Client: The target is the type II toxin-antitoxin system HicB family antitoxin from Campylobacter sp.

Target sequence: MKDLAYYMSLPYEIKVKKLSKEEGGGFGAQMPIFEPFALFFGQGESEAEAIEDLWQAFAAHVEDALKHGDFIPEPTKPLSKNYAIAMKTNIMEQIDKEASRLGISRSALIAVGIQDYIKRNSI

Starting minibinder: SLKEEIERIIRRMAENGLPPLYVDMLFERVEKAPPSEYPKVFRQLEAMLEVVEARDRRRRARRQ

Here is the predicted structure of the unmutated complex.
């Protein structure tokens, strides 16, 4: 049976942000996998404190969910699939040149680059 | 009503130091939730209120 210790051991992603004065100040933390249904958060005067507080709130959430038989999402490793895309030759040449310089695959560079763009442009 | 009870819990969380950002998110969640979900939301927020209250007590104790 999956218990509290099981869920506390899983590699949940955590987002931490510095809160503006209007937002409450200090630092806030949350687990994205629970959005938009998240009802628990962490807070603290430092990033570390906010993260620790979040784990305490998560533990309480998990205990309540186990008691009532509620679903608890689990982080999973992404599966890889092959995809075909059309791309301009000069752009692909730039990608291949940079991937070679870094010693990584074309697909690895594309994934990192897009993930970085999404992170910088997230709300 | 149950919605009013949920909103009362959220206000108590605010009184116990839950950041305004998260208070606003909780009110928005309640506004968007279908009424059929209110019993589960109420139960979950009651459990979380205890967490918020305990955190506030620890925070106040450190300032003293």
């Amino acid at each position: 049976m999956k218990d509290l210790a099981y869920y506390m051991s899983l590699p949940y992603e955590i987002k931490v942000k510095k809160l503006s004065k209007e937002e409450g100040g200090g630092f806030g933390a949350q687990m994205p996998i629970f959005e938009p249904f998240a009802l628990f958060f962490g807070q603290g005067e430092s990033e570390a404190e906010a993260i620790e507080d979040l784990w305490q709130a998560f533990a309480a959430h998990v205990e309540d969910a186990l008691k009532h038989g509620d679903f608890i999402p689990e982080p999973t490793k992404p599966l890889s699939k092959n995809y075909a895309i059309a791309m301009k030759t000069n752009i692909m040449e730039q990608i291949d040149k940079e991937a070679s310089r870094l010693g990584i695959s074309r697909s690895a560079l594309i994934a990192v680059g897009i993930q970085d763009y999404i992170k910088r442009n997230s709300i | 009503s149950l919605k009013e009870e949920i909103e009362r819990i959220i206000r108590r969380m605010a009184e116990n130091g839950l950041p305004p950002l998260y208070v606003d998110m909780l009110f928005e969640r309640v506004e968007k939730a279908p009424p059929s979900e209110y019993p589960k939301v109420f139960r979950q927020l009651e459990a979380m209120l205890e967490v918020v209250e305990a955190r506030d007590r620890r925070r106040r104790a450190r300032r003293q």

Consultant: All structures here are computed, and every gain, loss or tie is an estimate rather than a measurement.

Client: What does Y22V do in the binder's second helix?

Consultant: Predicted affinity is far lower. The binder's Tyr22 rests against the target's Gly28 and Phe41 and hydrogen-bonds to the Ala29 backbone. With valine, no reliable bound arrangement emerges, so I can only infer that it is too short to replace the ring.

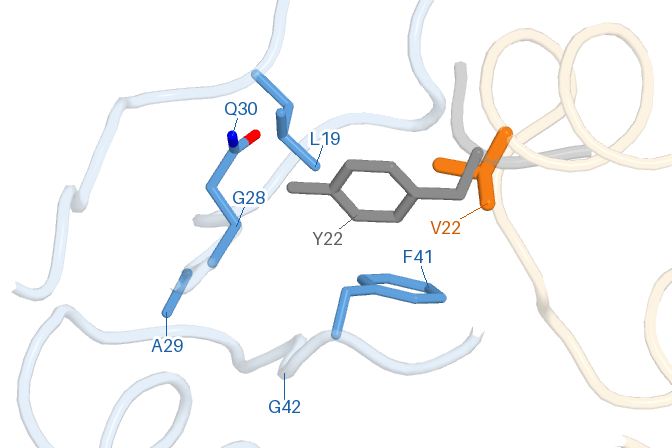
Y22V near target Gly28, Ala29 and Phe41, with the old side chain gray, the new one orange and target residues blue. Only one of the repeated predictions is pictured each time, with dashes for its possible hydrogen bonds; the discussion ignores those that don't recur across predictions.

Client: And R43K, in the third helix?

Consultant: This design also has far lower predicted affinity. Arg43 forms salt bridges with the target's Asp64 and Asp70, and both hydrogen-bonds to and lies against its His68. Lysine keeps only the Asp70 bridge. Positive charge alone seems insufficient: its single amino group may not span the site as arginine's broad tip does.

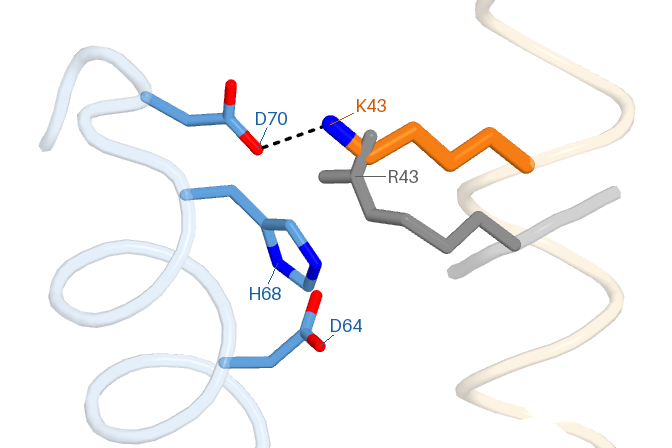
R43K beside target Asp64, His68 and Asp70.

Client: How do L21G and A47L fare together?

Consultant: Predicted affinity is lower. Leu21 touches the target's Glu23, and their backbones share a hydrogen bond; glycine holds neither contact. Leu47 meets the target's Asp64 just as alanine does. Glycine's flexibility could loosen the start of the second helix, but the two effects cannot be separated.

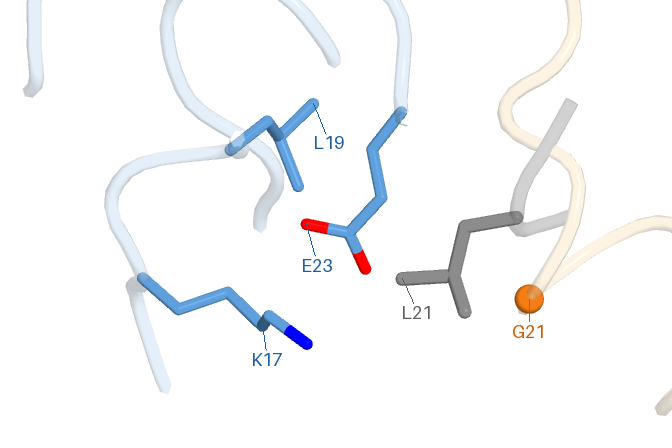
L21G near target Lys17, Leu19 and Glu23.

Client: What about K40E with R62F?

Consultant: The pair gives lower predicted affinity. Lys40 lies against the target's Asp70, where glutamate brings negative charges together. Phenylalanine gives up Arg62's salt bridge to the target's Glu49. Either could hurt, so the starting sequence remains the working design.

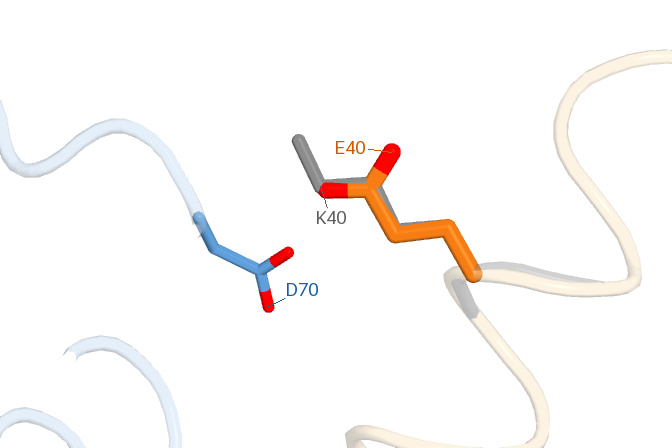
K40E beside target Asp70, with the old binder laid onto the new pose.

Client: What happens with R59E?

Consultant: Predicted affinity is about the same. Arg59 only grazes the target's Gln43, so there is little to lose. Glutamate sits near the target's Glu45 and Glu49, apparently without much penalty. The substitution is not kept.

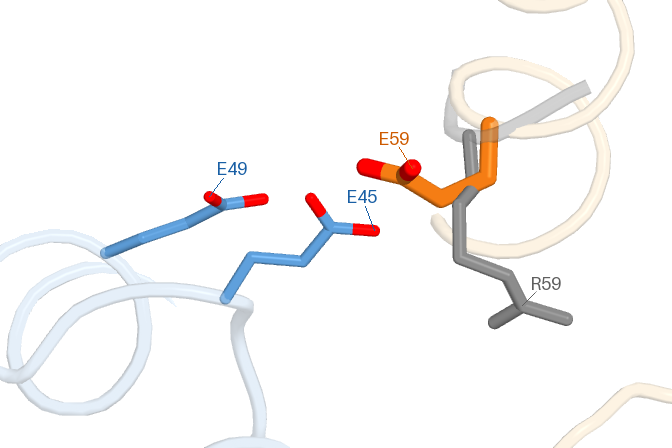
R59E near target Glu45 and Glu49, with the old binder laid onto the new pose.

Client: And R43H?

Consultant: Predicted affinity is higher, and this becomes the working design. Histidine replaces arginine's salt bridges with hydrogen bonds to the target's Asp64 and Asp70, keeps the bond to His68, and nestles against Asp64 and His68. A flat, polar group that engages both of those may be what arginine and histidine offer and lysine lacks.

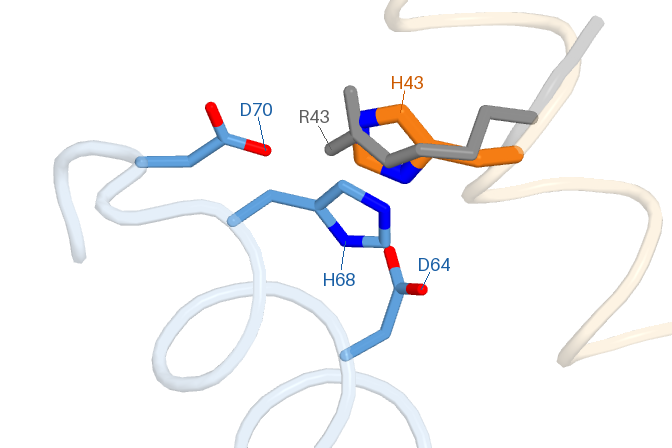
R43H among target Asp64, His68 and Asp70.

Client: What if H43K is combined with R55S?

Consultant: The result is far lower predicted affinity. Lys43 touches the target's His68 but loses histidine's hydrogen bonds. Arg55 bonds to the target's Gln43 and Phe41 backbone and forms a salt bridge with Asp53, whereas serine manages only a hydrogen bond to Asp53. Lysine has already fared badly alone, so serine's share is uncertain.

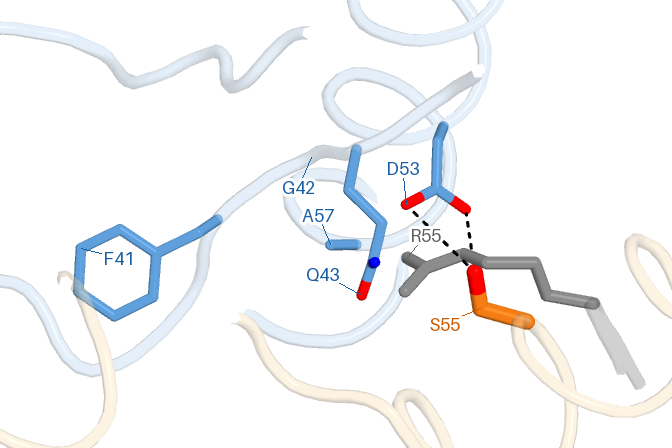
R55S near target Phe41, Gln43 and Asp53.

Client: How does R29N compare, in the second helix?

Consultant: Predicted affinity is essentially unchanged. Asparagine keeps arginine's contact with the target's Phe37 and adds hydrogen bonds to the backbone of Pro36 and Ala38. Those may merely replace bonds to water. The working design keeps Arg29.

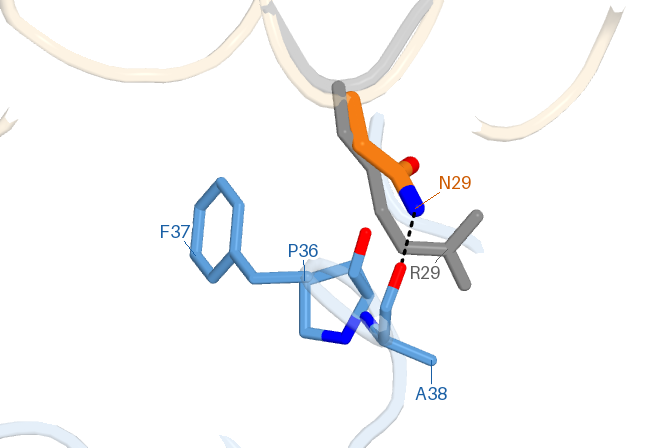
R29N by target Pro36, Phe37 and Ala38, with the old binder laid onto the new pose.

Client: What does Q44T bring?

Consultant: Higher predicted affinity, so it is carried forward. Both residues touch the target's Leu39, which by itself explains little. Elsewhere, binder Val41 now reaches Leu39, Tyr22 meets target Gln30, and Arg29 forms a salt bridge with target Glu35. The smaller threonine may let the helices settle closer.

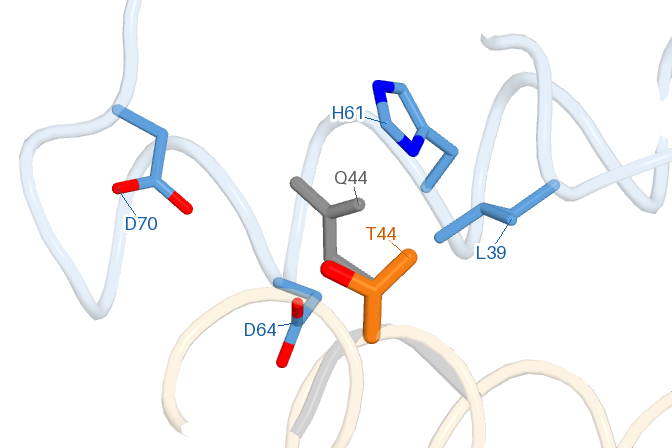
Q44T near target Leu39, His61, Asp64 and Asp70.

Client: And P19A together with M48Y?

Consultant: Predicted affinity is higher again, and both join the working design. In the binder's loop, Ala19 trades proline's contacts with target Leu19 and Gln43 for a backbone hydrogen bond to Gln43; unlike proline, it has an amide hydrogen to donate. Met48 touches the target's Phe40, Ala60 and His61, while tyrosine lies against Phe40, Phe41 and Ala57 and bonds to the Phe41 backbone. Binder Arg55 loses its hydrogen bond to Gln43. An aromatic ring plausibly suits these phenylalanines, but neither substitution can take sole credit.

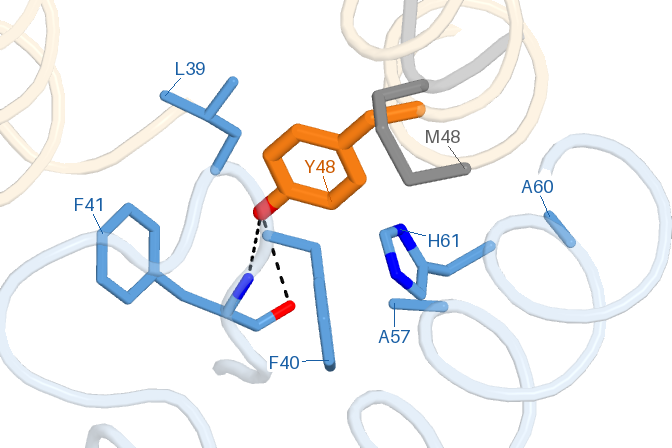
M48Y near target Phe40, Phe41, Ala57, Ala60 and His61.

Client: What about Y22F?

Consultant: There is little change in predicted affinity, and Tyr22 stays. Phenylalanine loses the hydrogen bond to the target's Ala29 backbone but still covers Gly28, Gln30 and Phe41. Taken with valine, this suggests that the ring matters and the hydroxyl is dispensable.

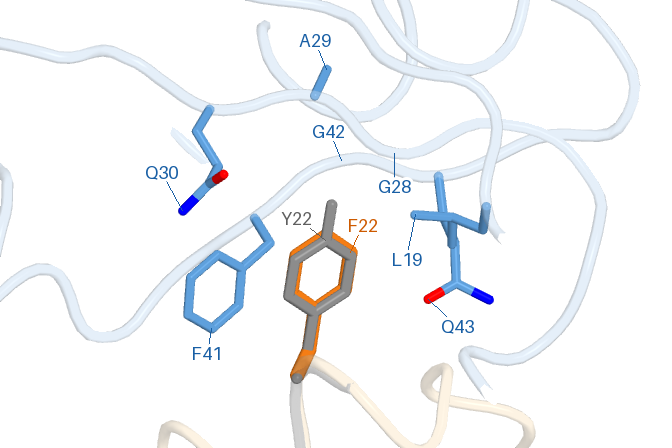
Y22F beside target Gly28, Ala29, Gln30 and Phe41.

Client: How does R55K do?

Consultant: Predicted affinity holds level. Lysine preserves the salt bridge to the target's Asp53 and hydrogen-bonds to the backbone of Gln43, a residue arginine leans on. Either long, positive side chain seems to serve here, unlike at binder position 43. Arg55 is retained.

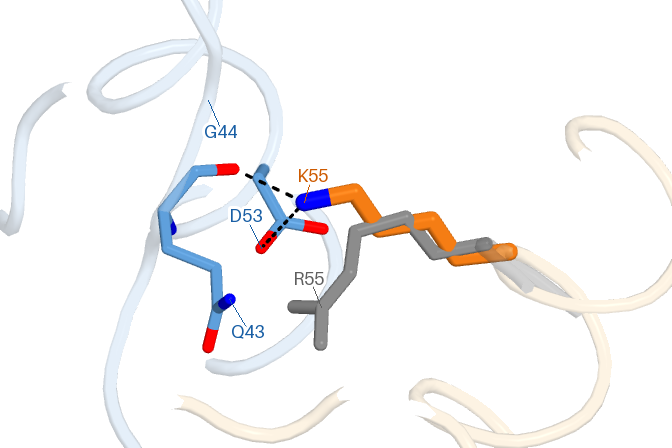
R55K near target Gln43, Gly44 and Asp53.

Client: And E37M, in the third helix?

Consultant: It leaves predicted affinity about where it is. Glu37 forms a salt bridge with the target's Arg120, while methionine finds no lasting partner. The bridge appears to contribute little, though the working design keeps it.

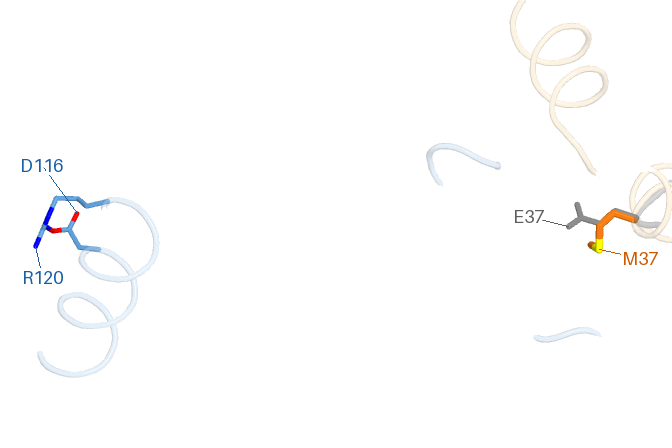
E37M near target Asp116 and Arg120.

Client: What comes of R62N?

Consultant: No real shift in predicted affinity. In the working design, Arg62 near the binder's tail only brushes the target's Glu49, so little is lost when asparagine makes no stable contact. It is not adopted.

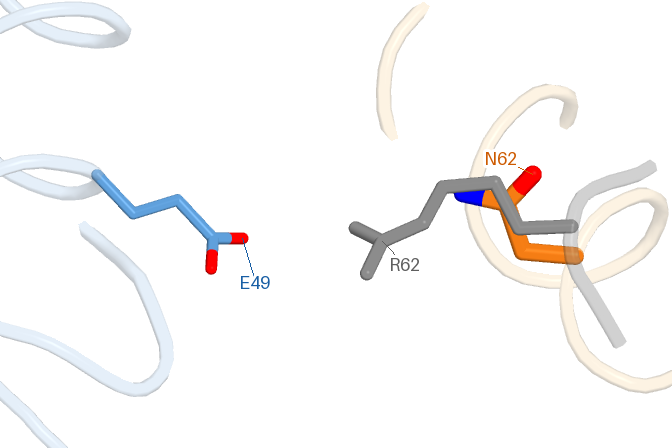
R62N near target Glu49.

Client: What about G17A, in the loop before the second helix?

Consultant: Predicted affinity is similar. Both residues hydrogen-bond to the target's Gln43 through their own backbone, which the added methyl group apparently leaves undisturbed. Gly17 stays.

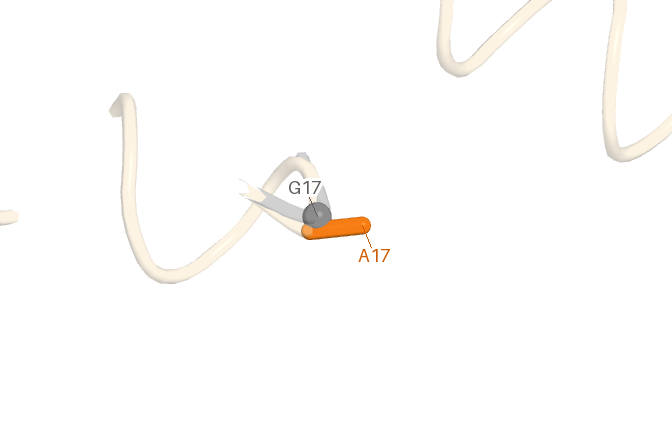
G17A, with no target residue close enough to be drawn.

Client: What happens with H43R and T44Q together?

Consultant: Predicted affinity is about the same, although this reverses two earlier gains. Arginine bridges to the target's Asp64 and Asp70 and, like histidine, bonds to His68. Glutamine keeps threonine's contact with target Leu39 and adds His61. The contacts don't explain the tie, but the earlier advantages may depend on context, since Ala19 and Tyr48 are now present. His43 and Thr44 remain.

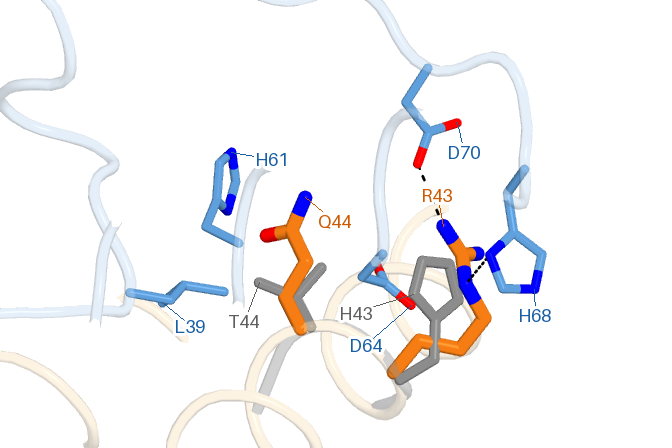
H43R and T44Q near target Leu39, His61, Asp64, His68 and Asp70.

Client: And R29V?

Consultant: Predicted affinity hardly moves. Arg29 here has a salt bridge to the target's Glu35 and hydrogen bonds to the Pro36 and Ala38 backbone. Valine gives these up and sits against Phe37 and Leu39. Arginine, asparagine and valine all touch Phe37, which may be all this position needs. Arginine stays.

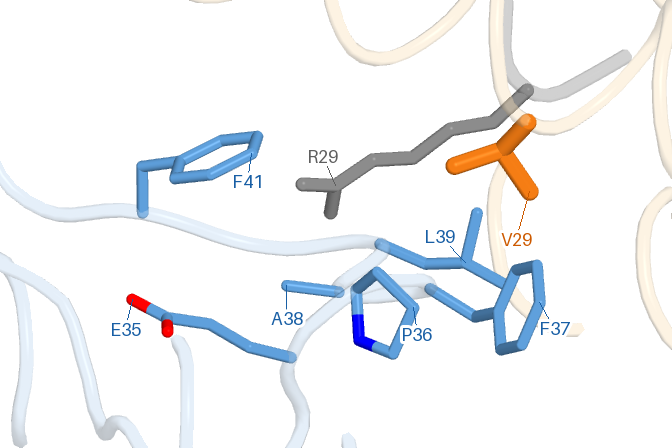
R29V near target Glu35, Pro36, Phe37, Ala38 and Leu39.

Client: How does E37Y fare?

Consultant: This design is level in predicted affinity and is not kept. Like methionine, tyrosine drops the salt bridge to the target's Arg120 and gains no persistent contact, again suggesting that the bridge is optional.

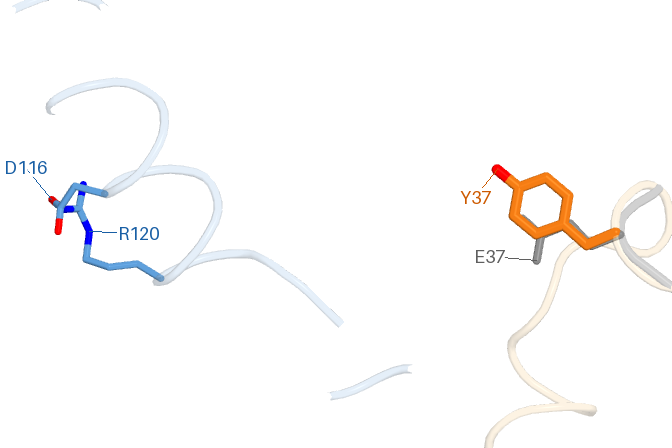
E37Y near target Asp116 and Arg120.

Client: Which design is best overall?

Consultant: The one carrying P19A, R43H, Q44T and M48Y. Its predicted affinity is far higher than the starting design's, and its interface is modelled with confidence.

Final sequence: SLKEEIERIIRRMAENGLAPLYVDMLFERVEKAPPSEYPKVFHTLEAYLEVVEARDRRRRARRQ

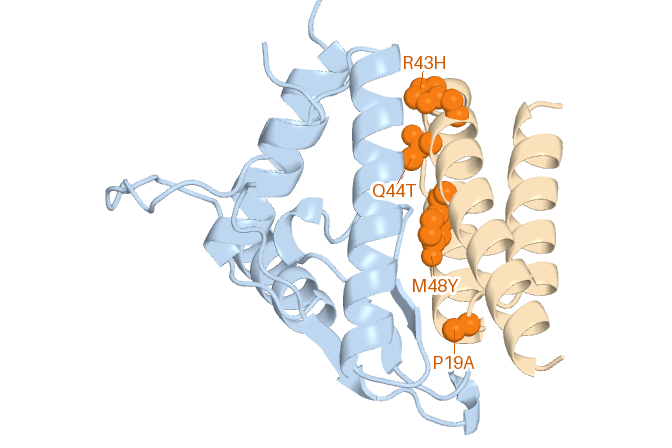
The whole final complex, with the target pale blue, the binder pale orange and side chains that differ from the start as orange spheres.

Client: So what does this target want from a binder?

Consultant: The predictions favor covering its hydrophobic Leu39, Phe40 and Phe41 with the binder's second and third helices. Position 22 needs an aromatic ring, either tyrosine or phenylalanine. Met25, Leu26, Val41, Thr44 and Leu45 supply the surrounding contacts, and Tyr48 is favored alongside Ala19, though their contributions are unresolved.

Around that core, the predictions favor histidine or arginine at binder position 43, facing the target's Asp64, His68 and Asp70, and arginine or lysine at 55, facing its Asp53. The binder's backbone also bonds to target Gln43 from positions 17 and 19, and to Glu23 from 21. Binder positions 29, 37 and 59 tolerate the alternatives tried, as do Ala17 and Asn62.

The clearest things to avoid are valine at 22 and lysine at 43. L21G with A47L, and K40E with R62F, are disfavored as pairs, and serine at 55 remains in doubt.